The target is a PqqD family protein from Bacillota, or possibly one domain of it, with the sequence: MMDSGNIRKNPKLITRITDGEAVIMHPDLGKVLSLNEVGSFIWEMADGSRNREQLLDAVCSEFDVDREQAAGDLDEFLDTLREKDLLED

The starting design is a 92-residue minibinder: SLYMYLKAKKEVIEYAKQFKRGEIDPIVFVSLVIVTIAKLSREEQDEIADTLIEEFKDNKEVVERLKRAYEILKNMIILNPGGDQLFGEQLQ

The site centers on the target's strands. The binder's second helix lies against target Ile14, Val23 and Met25, while binder Ile72 and Met76 cover the stretch from target Gly30 to Ser34. At the edge, binder Glu11 and Lys39 form salt bridges with target Arg16 and Glu21, respectively. All structures and binding effects described here are computed, not measured.

Each trial mutates the incumbent, the best design so far, and is judged against it. Mutated residues always belong to the binder, and the partners they touch to the target.

Trial 1 combines K7G, L73H and L86H. Lys7 sits near the like charge of target Arg16, while Leu73 and Leu86 graze Val32 and Asp73, respectively. The modelled interface deteriorates sharply. Gly7 has no steady partner, both histidines remain marginal, and binder Ile72 loses its packing on Val32. Glycine in a helix and a polar replacement for Leu73 may unsettle the binder itself.

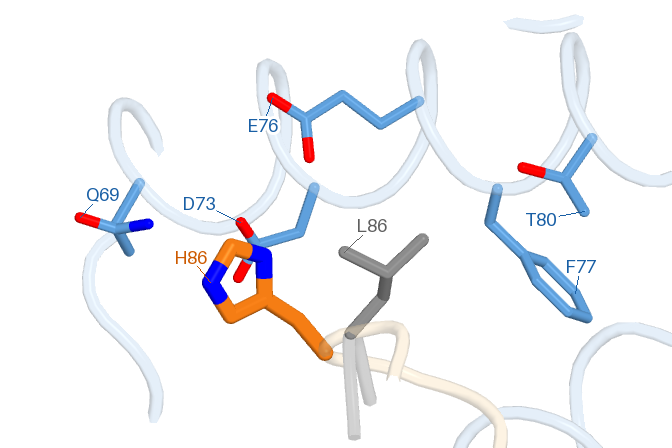
L86H near target Asp73, Glu76 and Phe77, with the old side chain gray, the new one orange and target residues blue. Only one of the repeated predictions is pictured each time, with dashes for its possible hydrogen bonds; the text counts only contacts that most of the models share.

Trial 2 makes L32F, T36V and K39N. Leu32 rests on target Ile14, Thr36 on Arg16, and Lys39 on Val23 beside its salt bridge. The set is predicted to destabilize the complex severely. Phe32 and Val36 keep their partners, but Asn39 loses the bridge to Glu21 and hardly reaches Val23. Binder Ile72 also slips off Val32. Losing lysine's length and charge is a plausible cause.

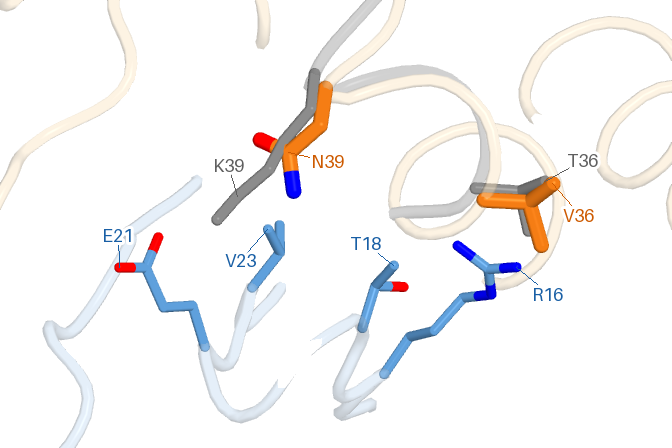
K39N and T36V beside target Arg16, Glu21 and Val23.

Trial 3 brings S31L, T36D and G88H. Ser31 fits against target Ile14 and Met25, Thr36 against Arg16, and Gly88 brushes Asn36. Affinity is expected to fall greatly, and no reliable binding arrangement emerges. Leucine may overfill the serine's space, and aspartate, although opposite in charge to Arg16, is a poor helix former.

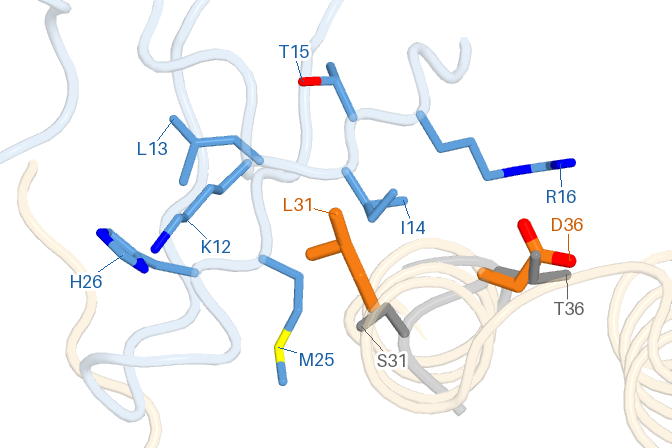
S31L and T36D near target Ile14, Arg16 and Met25, overlaid on the earlier design's pose.

In trial 4, T36D accompanies M76F and Q92W. Thr36 contacts target Arg16, Met76 lies along Val32, Leu33 and Ser34, and Gln92 skims Asp64. The modelled interaction gets much weaker, with the binder's placement uncertain. A rigid ring may follow the strand less well than methionine, though Asp36 is again a suspect.

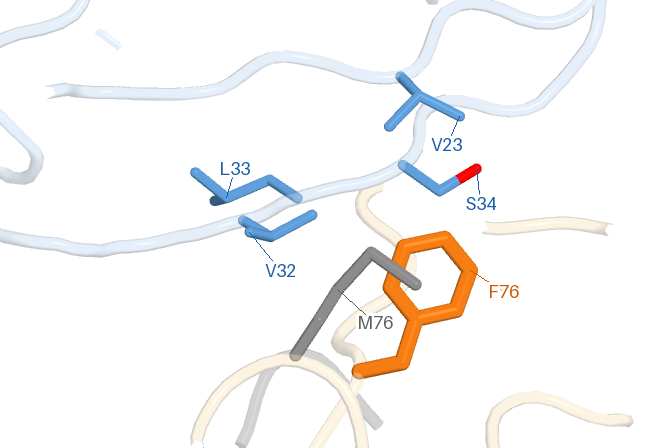
M76F beside target Val32, Leu33 and Ser34.

Trial 5 tests V35L, A38S and I72M. Val35 nestles among target Ile14, Arg16, Val23 and Met25, Ala38 meets Val23, and Ile72 spans Gly30 to Val32. These mutations are expected to hurt badly, and the model finds no dependable pose. All three alter central packing, suggesting that shape matters here as well as hydrophobicity.

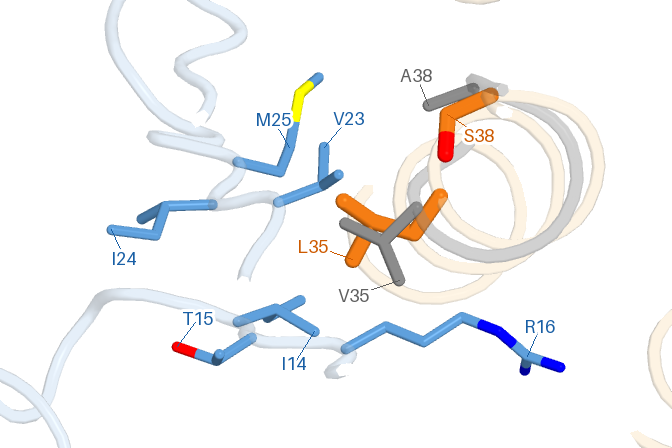
V35L and A38S against target Ile14, Arg16, Val23 and Met25.

Trial 6 introduces I34V, I78V and Q90D. Ile34 only grazes target Met25 and Val32, and the other two lack steady partners. The modelled interface improves, making this the incumbent. Val34 now packs on Val32, Val78 brushes Ser34, Asp90 stays free, and binder Ile72 gains Met25. Trimming position 34 may let the helix settle closer, but its effect is not isolated.

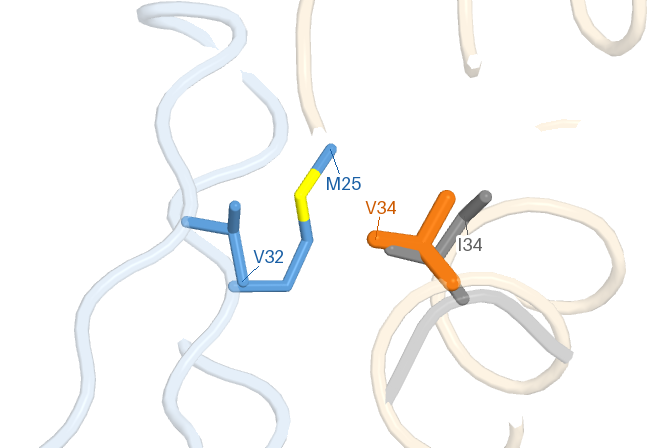
I34V beside target Met25 and Val32.

Trial 7 applies D25T, L79V and E89D. Only Leu79 holds the target steadily, packing on Leu33, Leu35, Thr80 and Lys84 and hydrogen-bonding backbone to backbone with Ser34. The combination is expected to reduce affinity. Val79 keeps that bond and trades Leu33 for Phe77, while binder Asn80 gains a hydrogen bond to the backbone of target Asn36. These contacts do not explain the decline.

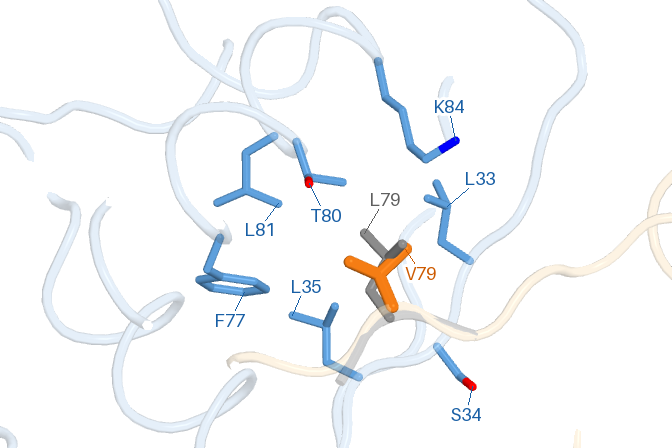
L79V among target Leu33, Leu35, Phe77, Thr80 and Lys84.

Trial 8 joins L79V to K20E and F87L. Leu79 has the same partners as before, Lys20 has none, and Phe87, initially on target Val38 and Asp73, now has no steady contact either. This variant is predicted to stabilize the complex and becomes the incumbent.

Val79 packs on target Leu33, Phe77, Thr80 and Lys84 and retains the Ser34 bond, while Glu20 and Leu87 remain unengaged. Binder Thr36 trades packing on Arg16 for a hydrogen bond, Ile77 gains Lys84, and Asn80 bonds to the Asn36 backbone. Binder Leu32 releases Ile14, and Val35 releases Met25. Valine suits a strand, but L79V appears with opposite outcomes, so its companions evidently matter.

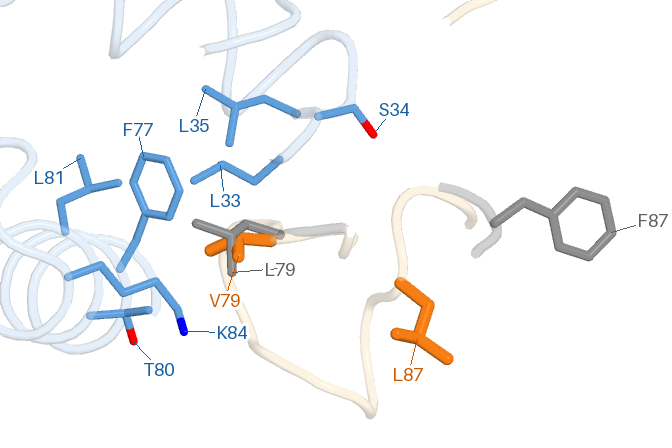
L79V and F87L, with target Leu33, Ser34, Phe77, Thr80 and Lys84.

Trial 9 makes K39R, N80D and G88F. Lys39 bridges to target Glu21 and packs on Val23, Asn80 bonds to the Asn36 backbone, and Gly88 is free. The modelled interaction gets weaker. Arg39 preserves the bridge, and Phe88 reaches a patch including Val38, Val59 and Ala70, but Asp80 loses the hydrogen bond. Aspartate's side chain cannot donate one, which may outweigh the added packing.

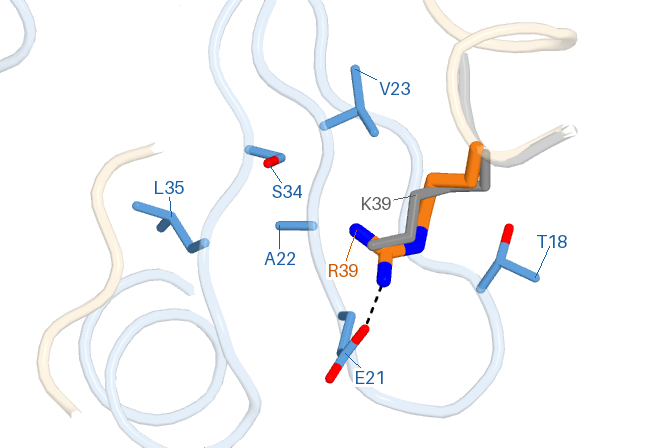
K39R beside target Glu21 and Val23.

Trial 10 changes the tail with G88D, L91Y and Q92Y, where none of the old residues now holds the target. Expected affinity is essentially unchanged, and the incumbent stays. The replacements find no steady partners either, consistent with a loose tail.

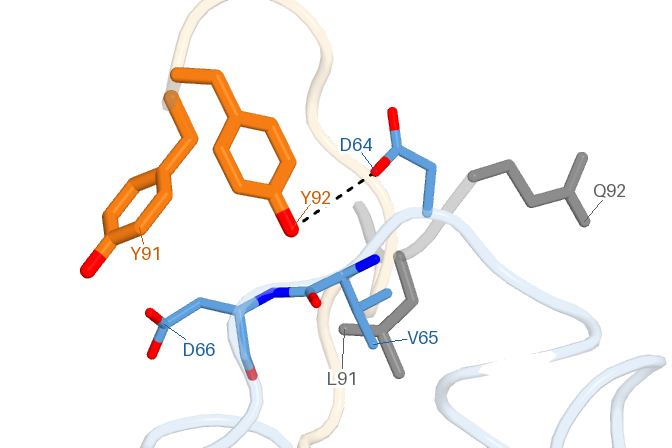
L91Y and Q92Y near target Asp64, Val65 and Asp66, with the old binder overlaid on the new pose.

Trial 11 combines M4F, V34N and Q92N. Met4 skims target Thr18 and Asp19, Val34 now packs on both Met25 and Val32, and Gln92 is free. The modelled interface deteriorates greatly, leaving no trustworthy pose. Placing a polar amide against nonpolar partners at position 34 is a likely cost.

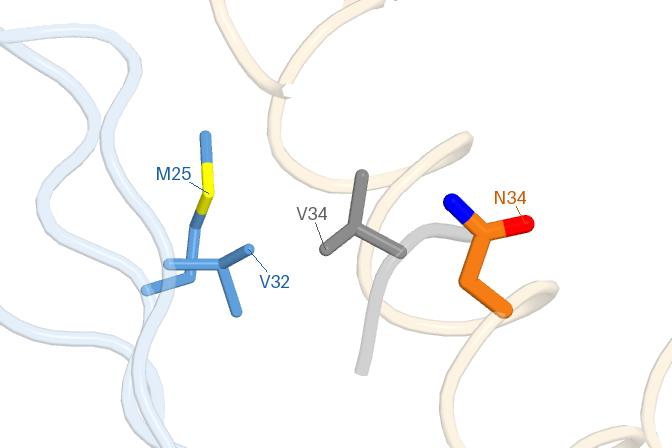
V34N near target Met25 and Val32, overlaid on the earlier design's pose.

Trial 12 tests Y15W, V34Y and T36I. Tyr15 brushes target Arg16, Thr36 hydrogen-bonds to it, and Val34 sits on Met25 and Val32. A large destabilization of the complex is predicted, and docking becomes uncertain. Tyrosine may be too bulky for position 34, although the other mutations also add volume.

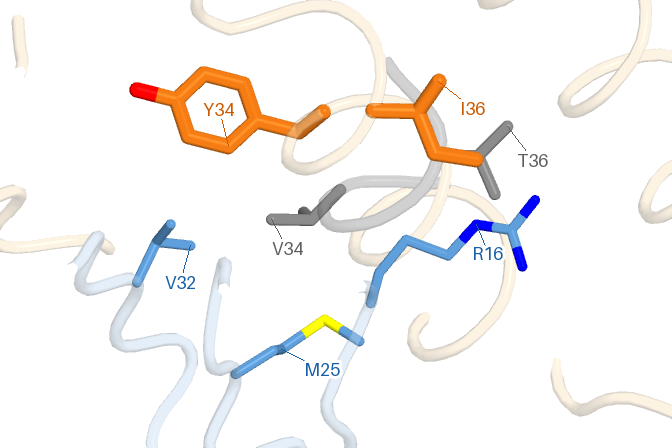
V34Y and T36I beside target Arg16, Met25 and Val32.

Trial 13 brings T36V, I72V and L91E. Thr36 bonds to target Arg16, Ile72 covers Met25, Gly30 and Val32, and Leu91 is free. The set is expected neither to help nor to hurt, so the incumbent remains. Val36 packs on Arg16, Val72 keeps all its partners, and Glu91 finds none. Threonine's hydrogen bond thus seems dispensable when a similar shape replaces it, which points toward L32F or K39N in trial 2.

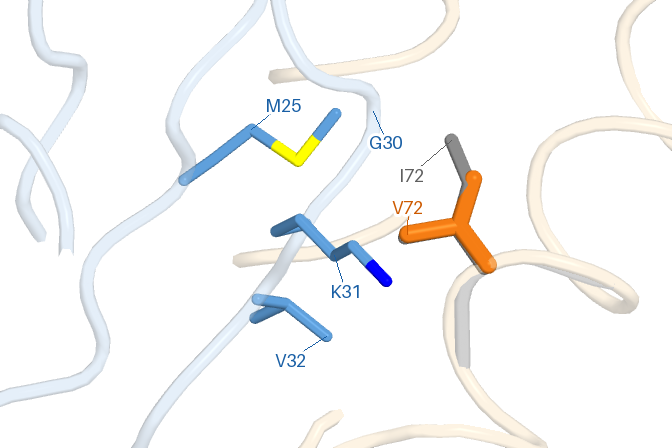
I72V against target Met25, Gly30 and Val32.

Trial 14 introduces E11A, I72L and P81W. Glu11 pairs with target Arg16, Ile72 covers Met25, Gly30 and Val32, and Pro81 rests on Val38, Gly39 and Phe77. The mutations are expected to reduce affinity. Trp81 reaches further, to Ile42, Val59 and Leu74, but the salt bridge disappears and Leu72 loses Val32. Binder Val34 also leaves Met25, and Ile77 leaves Lys84. The new packing apparently fails to repay these losses.

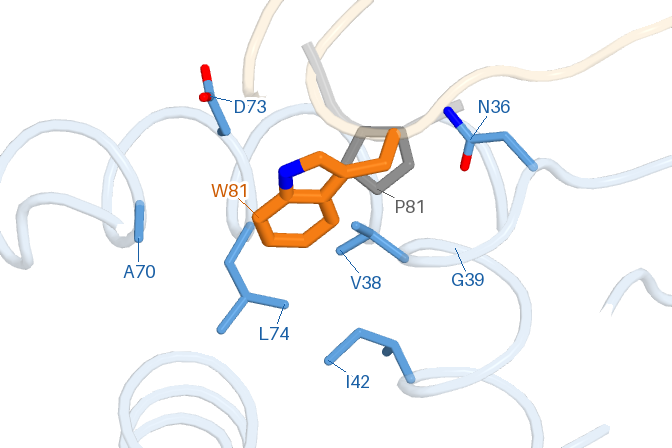
P81W among target Val38, Ile42, Asp73 and Leu74.

Trial 15 applies S31L, V35W and T36E. Ser31 touches target Ile14, Val35 packs on Ile14, Arg16 and Val23, and Thr36 bonds to Arg16. The modelled interaction becomes far weaker, without a credible pose. Enlarging three nearby residues probably pushes the helix off the strands.

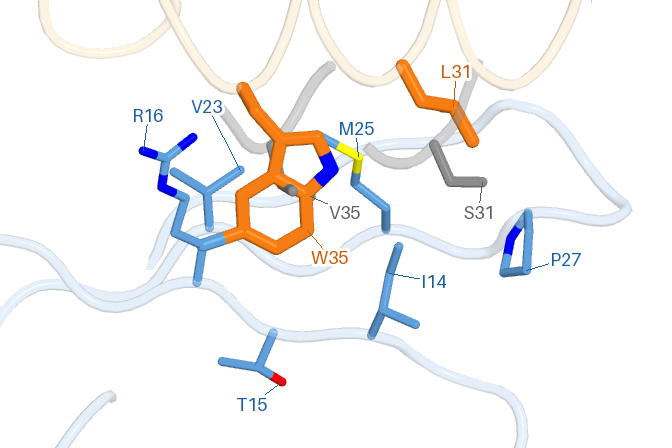
V35W and S31L against target Ile14, Arg16, Val23 and Met25.

Trial 16 makes K7Y, Y15G and G88M. Lys7 and Tyr15 both lie near target Arg16, and Gly88 has no partner. This is expected to hurt considerably. None of the new residues makes steady contact, and binder Thr36 loses its bond to Arg16. As in trial 1, glycine may weaken the first helix, and removing the like charge brings no evident rescue.

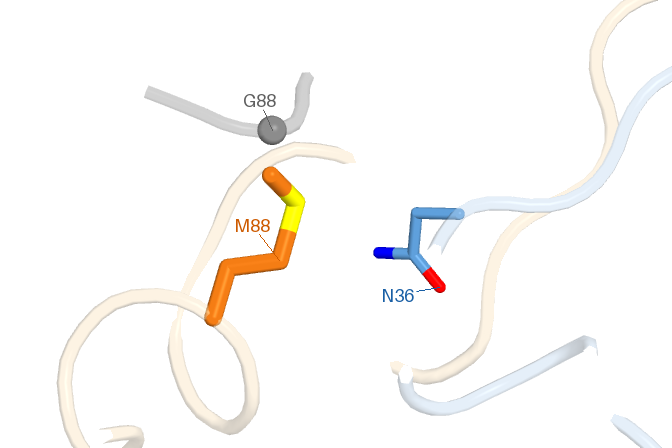
G88M near target Asn36, with the old binder overlaid on the new pose.

Trial 17 combines V35K, L73D and Q92F. Val35 contacts target Ile14, Arg16 and Val23, Leu73 grazes Val32, and Gln92 is free. The modelled interface deteriorates steeply, and the binder's position is unresolved. Lys35 would put positive charge on a nonpolar patch beside Arg16, and Asp73 may disturb the binder's own packing.

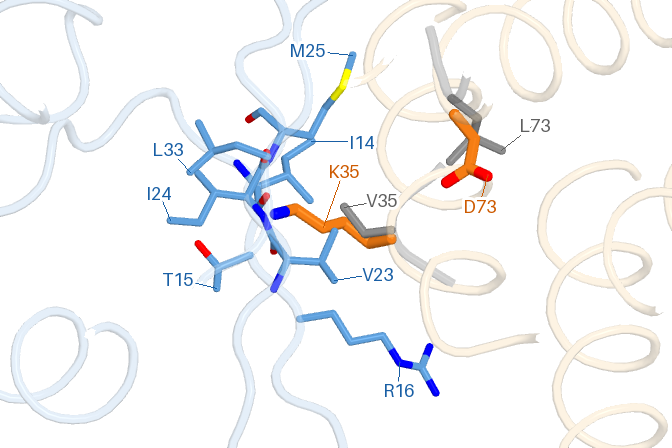
V35K and L73D near target Ile14, Arg16, Val23 and Leu33, overlaid on the earlier design's pose.

The best design comes from trial 8 and carries K20E, I34V, I78V, L79V, F87L and Q90D. Its modelled interface is confidently placed and far better than the starting one. Its sequence is: SLYMYLKAKKEVIEYAKQFERGEIDPIVFVSLVVVTIAKLSREEQDEIADTLIEEFKDNKEVVERLKRAYEILKNMIVVNPGGDQLLGEDLQ

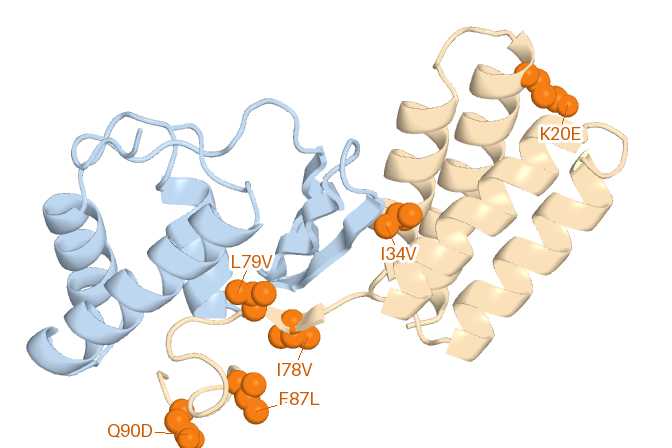
The final complex, with the target pale blue, the binder pale orange and side chains that differ from the start as orange spheres.

For this target, the predictions favor compact side chains on the helix facing Ile14, Val23, Met25 and Val32: binder Ser31, Val34, Val35 and Ala38. Position 36 suits threonine or valine beside target Arg16, and position 72 suits isoleucine or valine, both branched close to the backbone. Binder Met76 lies along the target strand, where Ile77 and Val79 pair by backbone hydrogen bonds with Val32 and Ser34. Binder Asn80 then supplies a donor to the backbone of target Asn36, and Pro81 rests on Val38 and Phe77.

The predictions also favor keeping binder Glu11 opposite target Arg16 and a long, positive residue at 39 opposite Glu21. They discourage bulk or charge on the helix's central packing face, glycine in the first helix, and large aromatics gained at the expense of established contacts, while the tail's end appears tolerant. Because every trial changes several residues, these preferences remain inferences.